# Fitting an antibody to a glutaredoxin surface

Prolines, aromatic rings and charged side chains lie close together on this face of a glutaredoxin from Bacillaceae. An antibody Fv must cover the nonpolar atoms while repaying any polar group it strips of water.

Target sequence: MKNVKLYTQPACPPCEFVKNYFQMHEITYELLNIKENTAARNELINEHQSMSTPTIVIDGEVIIGFEKERIDELLEITS

Starting Fv: VH: DVQLQESGPGLVKPSQSLSLTCSVTGYSSSDGAIRNWIRQFPGNKLEWMGYIDDDGDKYYNPSLKNRVSITRDTSKNQFFLKLNSVTAEDTARYYCTRLTFTGEYWGQGTLVTVSA VL: DIVMTQSQKFMSTSVGDRVSITCKASQNVAYSLAWYQQKPGQSPKLLIYSIYRRSTGVPDRFTGSGSGTDFTLTINNMKSEDLADYFCQQFDTTPMTFGAGTKLELK

Predicted starting complex, target first:
């Protein structure tokens, strides 16, 4: 089972797109809203070197934005 | 297949409200899609008006703030646009859309003319 | 608001040509960039999403490229049915915004 984190914020269209994609493929993930969770915001900036959403972390590998091909590779999604 | 159909009055008088309905068939409203209203002015300029997401959260173009309202009825798989205090500059073709990770579905659009 | 600039309003081309339509965003939009085709009397039709991904049923002669702020839609081997208006759109940040469009015309 892969460790998946999704960093989001309100008014983020591509964040909704990633949520829908994960739900369709039955991916278990931790949803981290950086506007409502200061620890998540600090983690995104300090641990993952990102200032944008969506940011996806899969077993420590950081993906900034909805980069579908890399997500598919790391989650072993075939389409 | 997802299909979208706009409906509502094609003619609205200045200072009144424009109300449109988007009816969606083929997929449930809980599929995580973003439900947009987009209008196209004479001269082809496209303007995003706002969206409502699967959680019911609403986001509007600031250029329209205080005039636009988007709501939904998940039991009928419909979402709605209300635009208040219209002027001739609101004359446009109004589209509803659904954006998902596999694409975006557009209605045919409905022409709304604002005229006395 | 993120301004999407399509610097060419009209482009004249011929069947068989390679055509490149450009779009510049006023700030980084990551991968949240789409291209639309609109023919007279029709609603806009999604061609490309996430910079380079073709929508279902879009011929492989349509390719998208670019990154961050500078994006290109390329039509290889232009066909008469490709005569249309083309719009770029960012969906990274609300308000979502569109370019003013590029009209592709036969010479």

Numbering is sequential along each chain, without an antibody numbering scheme. All structures and outcomes here are computed, and none has been tested experimentally. Each design is compared with the parent sequence, the best found up to that point.

## Design 1: heavy-chain G32S and Y51F

G32, in CDR-H1, grazes target N20, while Y51, in CDR-H2, packs against target P13. The modelled interaction gets weaker, and the parent sequence stays. No reliable binding pose emerges; either the lost tyrosine hydroxyl or the lost glycine flexibility could be responsible.

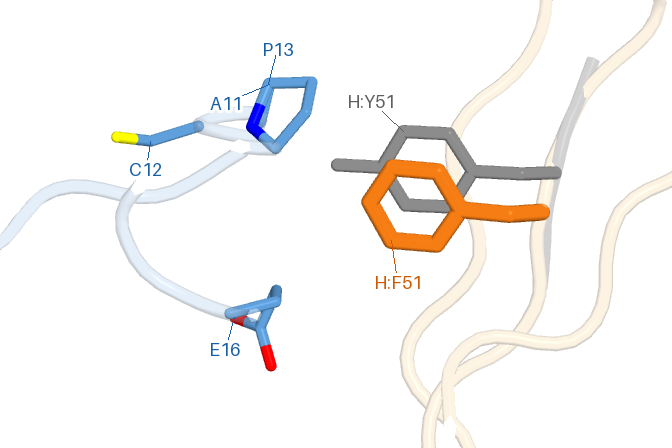
Heavy-chain Y51F, with the old side chain gray, the new one orange, and target A11, C12, P13 and E16 blue. Throughout, dashed lines are the polar contacts of just the one model drawn; the text follows the consensus of the predictions, so the two can differ.

## Design 2: heavy-chain L99M

L99, in CDR-H3, has no consistent contact with the target. With this swap the modelled interaction gets stronger, and L99M enters the parent sequence.

Methionine packs against target F17, probably because its flexible, unbranched chain reaches the ring more easily. Light-chain T93 and T94 gain hydrogen bonds to the backbone of target A11. Heavy-chain F101 trades target M24 for K68, and heavy-chain D31 loses its backbone hydrogen bond to target N20.

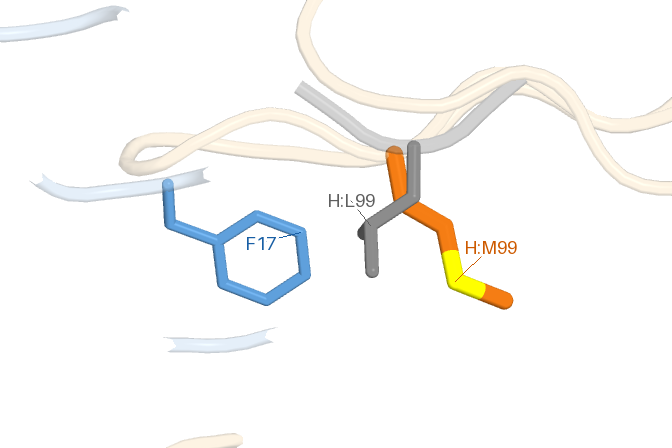
Heavy-chain L99M beside target F17.

## Design 3: heavy-chain Y59R and light-chain F91R

Y59 rests on target A11, and F91, in CDR-L3, packs against target P14, F17 and F66. The pair weakens the modelled interaction and is dropped.

R59 still meets A11, but R91 only brushes target P13, P14 and F17, and the light-chain T93 hydrogen bond disappears. A charge probably suits this nonpolar patch poorly, though neither swap is isolated.

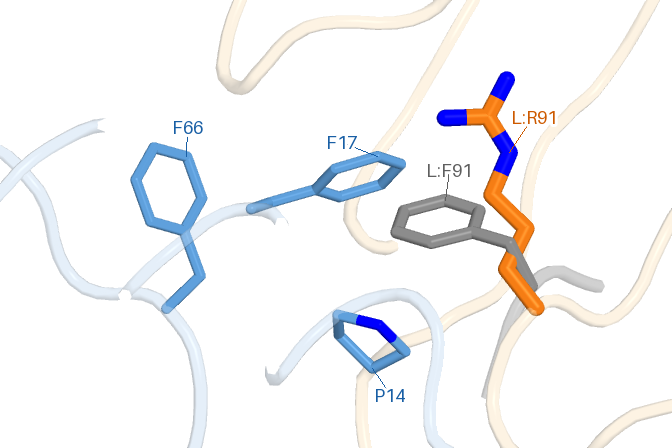
Light-chain F91R with target P14, F17 and F66.

## Design 4: heavy-chain Y51K and T100I

Y51 lies on target P13, and T100, in CDR-H3, skims target F17 and N20. The modelled interaction gets much weaker, so both swaps are discarded. The Fv has no dependable placement. Lysine lacks a flat face to offer proline, but the branched isoleucine may also contribute.

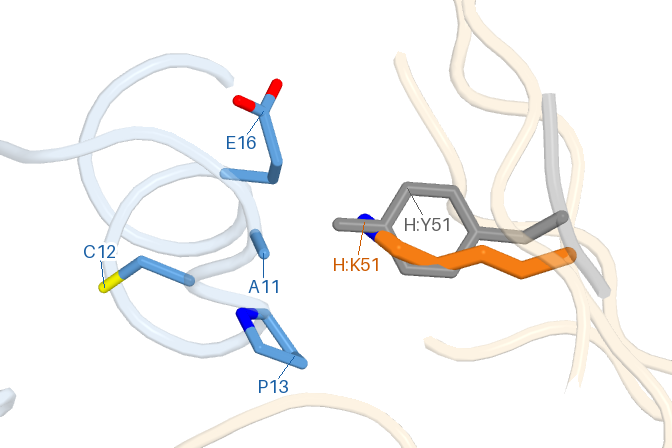
Heavy-chain Y51K near target A11, C12, P13 and E16.

## Design 5: heavy-chain M99F and light-chain D92G

M99 packs on target F17; D92, in CDR-L3, lightly touches target A11 through P14 and T53. The modelled interaction is essentially unchanged, and the parent sequence stands. F99 keeps the F17 contact, while G92 grazes C12 through P14. Unless the effects cancel, a ring can substitute for methionine and the aspartate is dispensable.

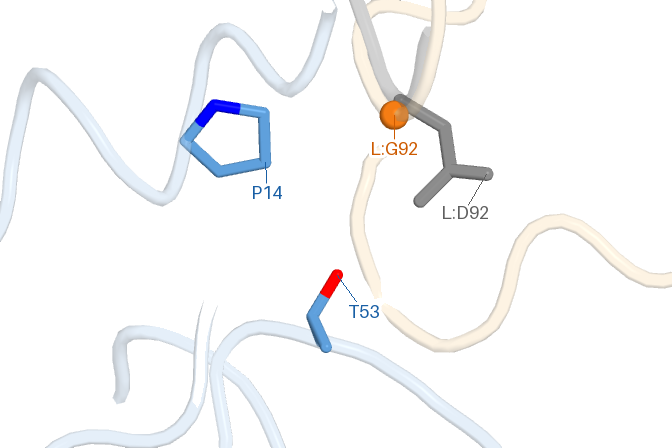
Light-chain D92G beside target P14 and T53.

## Design 6: heavy-chain I34T

I34, in CDR-H1, sits against target E16 and F17. Threonine makes the modelled interaction weaker and is not kept. It touches the same residues, so the contacts alone give no explanation. A smaller, more polar side chain plausibly covers F17 less well.

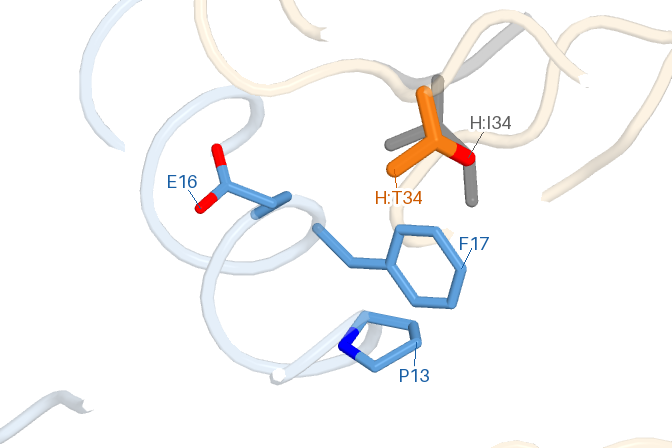
Heavy-chain I34T with target P13, E16 and F17.

## Design 7: heavy-chain T102W and light-chain S32M

T102 packs against target K68, and S32, in CDR-L1, barely reaches target P14. Together the swaps give a weaker modelled interaction, and neither is retained.

W102 packs on target Y21 and M24, M32 packs on P14, and heavy-chain D31 regains its bond to target N20. However, light-chain F91 loses P14, and both hydrogen bonds to the target A11 backbone vanish. The added bulk may displace CDR-L3.

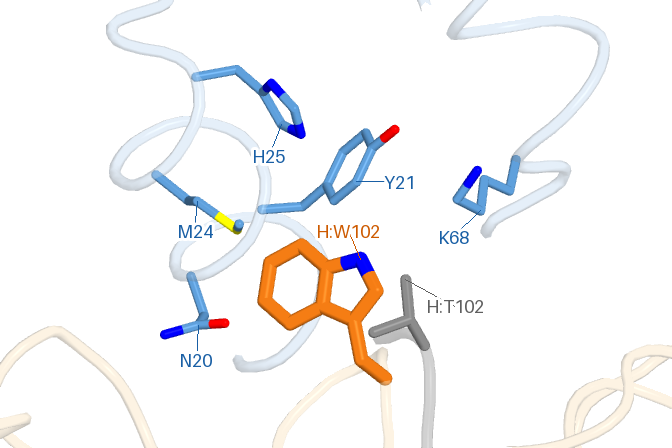
Heavy-chain T102W among target N20, Y21, M24, H25 and K68.

## Design 8: heavy-chain Y51I

Here Y51, the partner of target P13, changes alone. The modelled interaction becomes far weaker, and tyrosine stays. With no credible pose for the isoleucine variant, hydrophobicity alone seems insufficient; aromatic faces pair particularly well with proline rings.

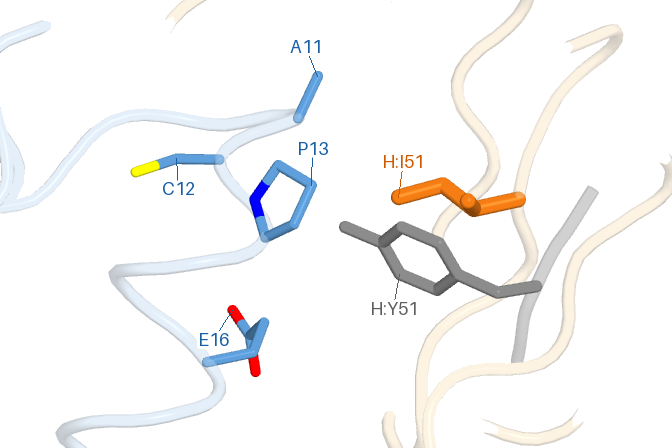
Heavy-chain Y51I near target A11, C12, P13 and E16.

## Design 9: heavy-chain T100G and light-chain D92E

T100 grazes target F17 and N20, and D92 skirts target A11 through P14 and T53. The modelled interaction holds about level, leaving the parent sequence in place. G100 brushes only F17, and E92 keeps the aspartate's light contacts, suggesting that both positions have some latitude.

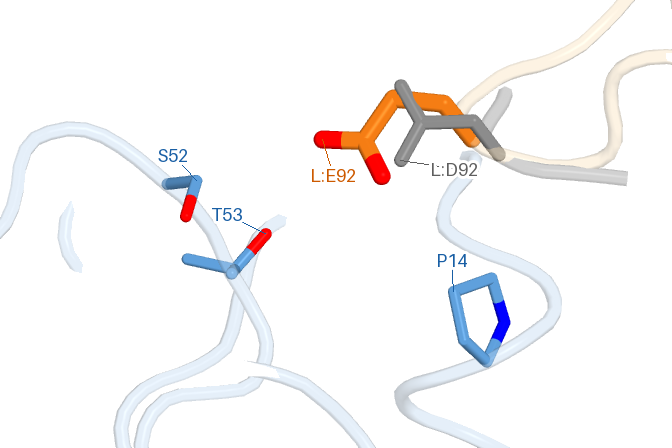
Light-chain D92E with target P14, S52 and T53.

## Design 10: light-chain R53D

R53, in CDR-L2, packs against target E69 and forms a salt bridge with it. Reversing the charge leaves the modelled interaction about the same, and the swap is not adopted.

D53 just reaches target K68. Light-chain Y31 gains packing on target F66, while the bonds to the target A11 backbone are lost. These changes may offset one another, or the salt bridge may add little over hydration.

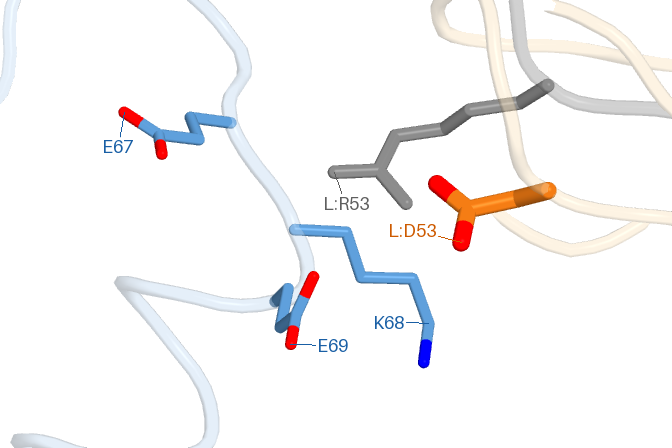
Light-chain R53D facing target E67, K68 and E69.

## Design 11: heavy-chain A33Y

A33, in CDR-H1, nestles against target F17 and N20. The modelled interaction gets weaker with tyrosine, so alanine remains. Y33 merely grazes N20, and light-chain T93 and T94 lose their bonds to target A11. The ring is probably too large for the space.

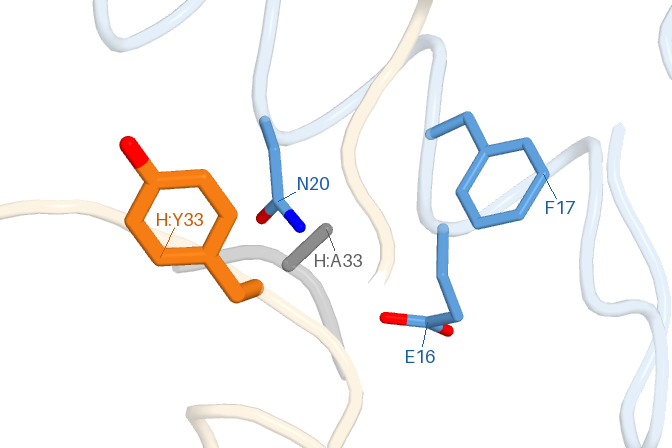
Heavy-chain A33Y beside target E16, F17 and N20.

## Design 12: heavy-chain Y51N

This swap replaces the ring lying on target P13 with a short amide. A much weaker modelled interaction results, and the parent sequence is retained. No trustworthy pose is found, suggesting that polarity without the ring is also insufficient.

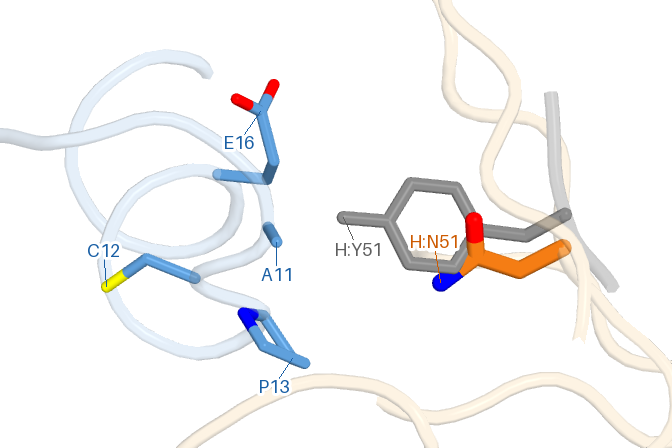
Heavy-chain Y51N near target A11, C12, P13 and E16.

## Design 13: heavy-chain Y51A and light-chain D92V

Y51 covers target P13, while D92 makes glancing contact with target A11 through P14 and T53. The modelled interaction weakens sharply, and the pair is set aside. The pose is again uncertain. Earlier Y51 swaps make the missing tyrosine the likelier cause, leaving valine's effect unknown.

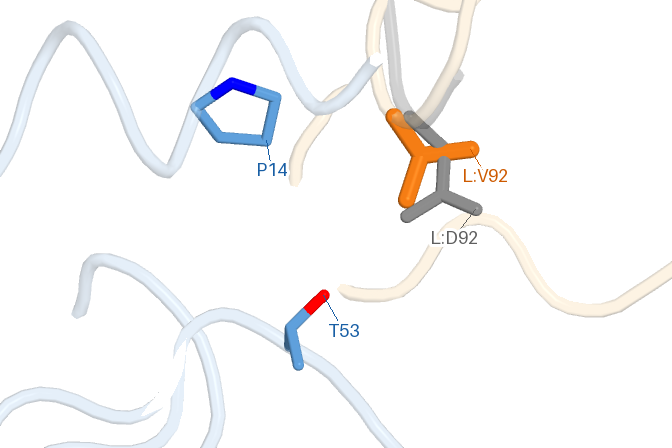
Light-chain D92V beside target P14 and T53.

## Design 14: heavy-chain T100S and light-chain D92L

T100 lies at the edge of target F17 and N20, and D92 at the edge of target A11 through P14 and T53. The modelled interaction gets stronger, and both swaps join the parent sequence.

The new residues make the same faint contacts, which do not explain the gain. Leucine may be easier to desolvate beside the prolines, but its share cannot be separated from serine's.

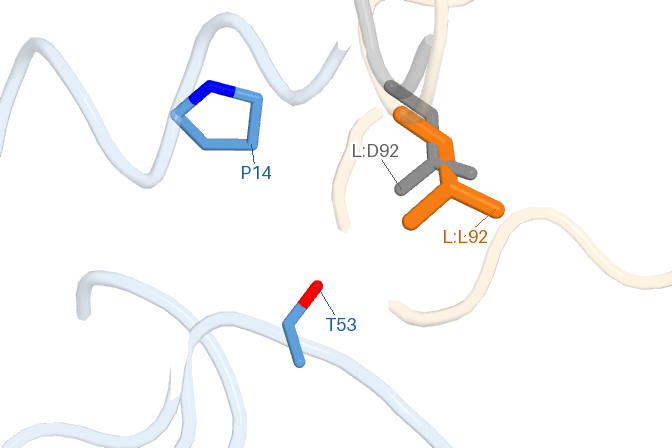
Light-chain D92L beside target P14 and T53.

## Design 15: heavy-chain A33Y

In the updated parent sequence, A33 packs against target E16, F17 and N20. This time the modelled interaction gets much weaker, and the swap is rejected. Tyrosine again only brushes N20, consistent with a tight space that suits a methyl group.

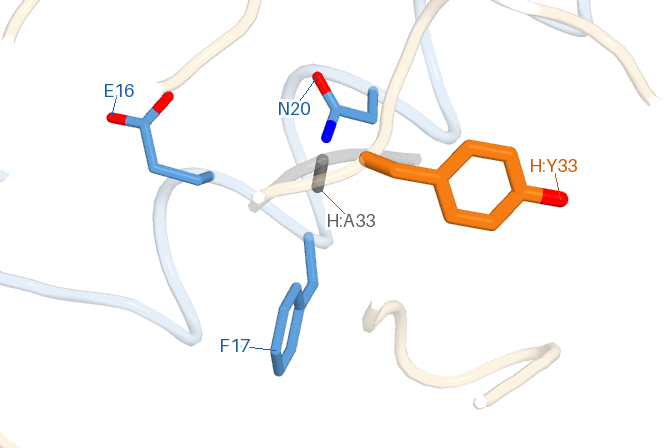
Heavy-chain A33Y with target E16, F17 and N20.

## Design 16: light-chain A30G and Y31N

In CDR-L1, A30 has no lasting target contact, and Y31 grazes target I64 and E67. The pair strengthens the modelled interaction and is carried forward.

G30 still makes no steady contact. N31 packs on target F66 and hydrogen-bonds to its backbone and to target E67; light-chain S50 also gains a bond to the F66 backbone. The compact amide probably fits this polar edge better, though glycine may help by freeing the loop.

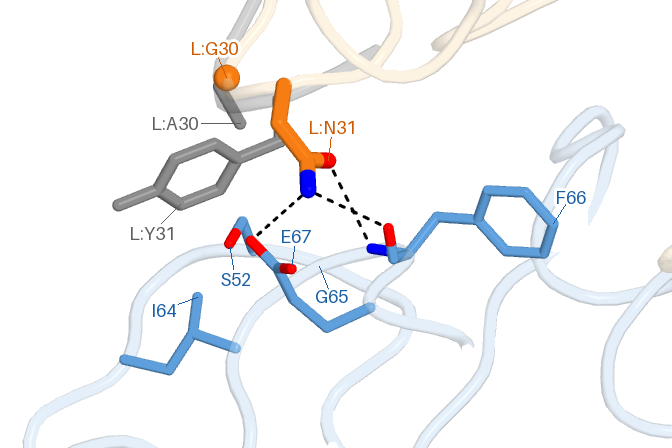
Light-chain Y31N and A30G with target S52, I64, G65, F66 and E67.

## The resulting Fv

Design 16 is the best overall, with a confidently predicted pose and a much stronger modelled interaction than the start. It carries heavy-chain L99M and T100S, and light-chain A30G, Y31N and D92L.

Final Fv: VH: DVQLQESGPGLVKPSQSLSLTCSVTGYSSSDGAIRNWIRQFPGNKLEWMGYIDDDGDKYYNPSLKNRVSITRDTSKNQFFLKLNSVTAEDTARYYCTRMSFTGEYWGQGTLVTVSA VL: DIVMTQSQKFMSTSVGDRVSITCKASQNVGNSLAWYQQKPGQSPKLLIYSIYRRSTGVPDRFTGSGSGTDFTLTINNMKSEDLADYFCQQFLTTPMTFGAGTKLELK

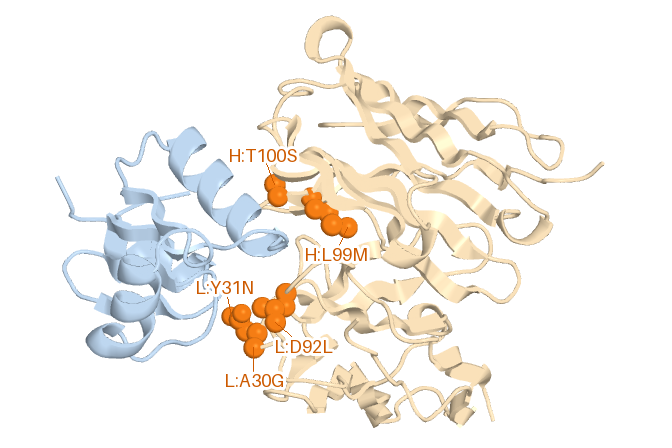
The final complex, with the target pale blue, the Fv pale orange and side chains that differ from the start as orange spheres.

## What this target asks of a binder

The predictions favor tyrosine at heavy-chain 51, against target P13; every design replacing it loses a reliable pose. Around target F17 they favor a small residue at heavy-chain 33, isoleucine over threonine at 34, and methionine, or possibly phenylalanine, at 99. Light-chain F91 and heavy-chain F101 extend this nonpolar cover to target F66, although F101 is never varied.

At the margins, the predictions favor hydrogen bonds to target backbone: light-chain T93 and T94 to A11, and light-chain N31 and S50 to F66. Heavy-chain S100 with light-chain L92 is favored as a pair, whereas the charge at light-chain 53 appears to matter little.

The swaps to avoid are those that remove heavy-chain Y51 or crowd heavy-chain 33. Paired swaps also caution against charge at light-chain 91 and extra bulk at heavy-chain 102 and light-chain 32.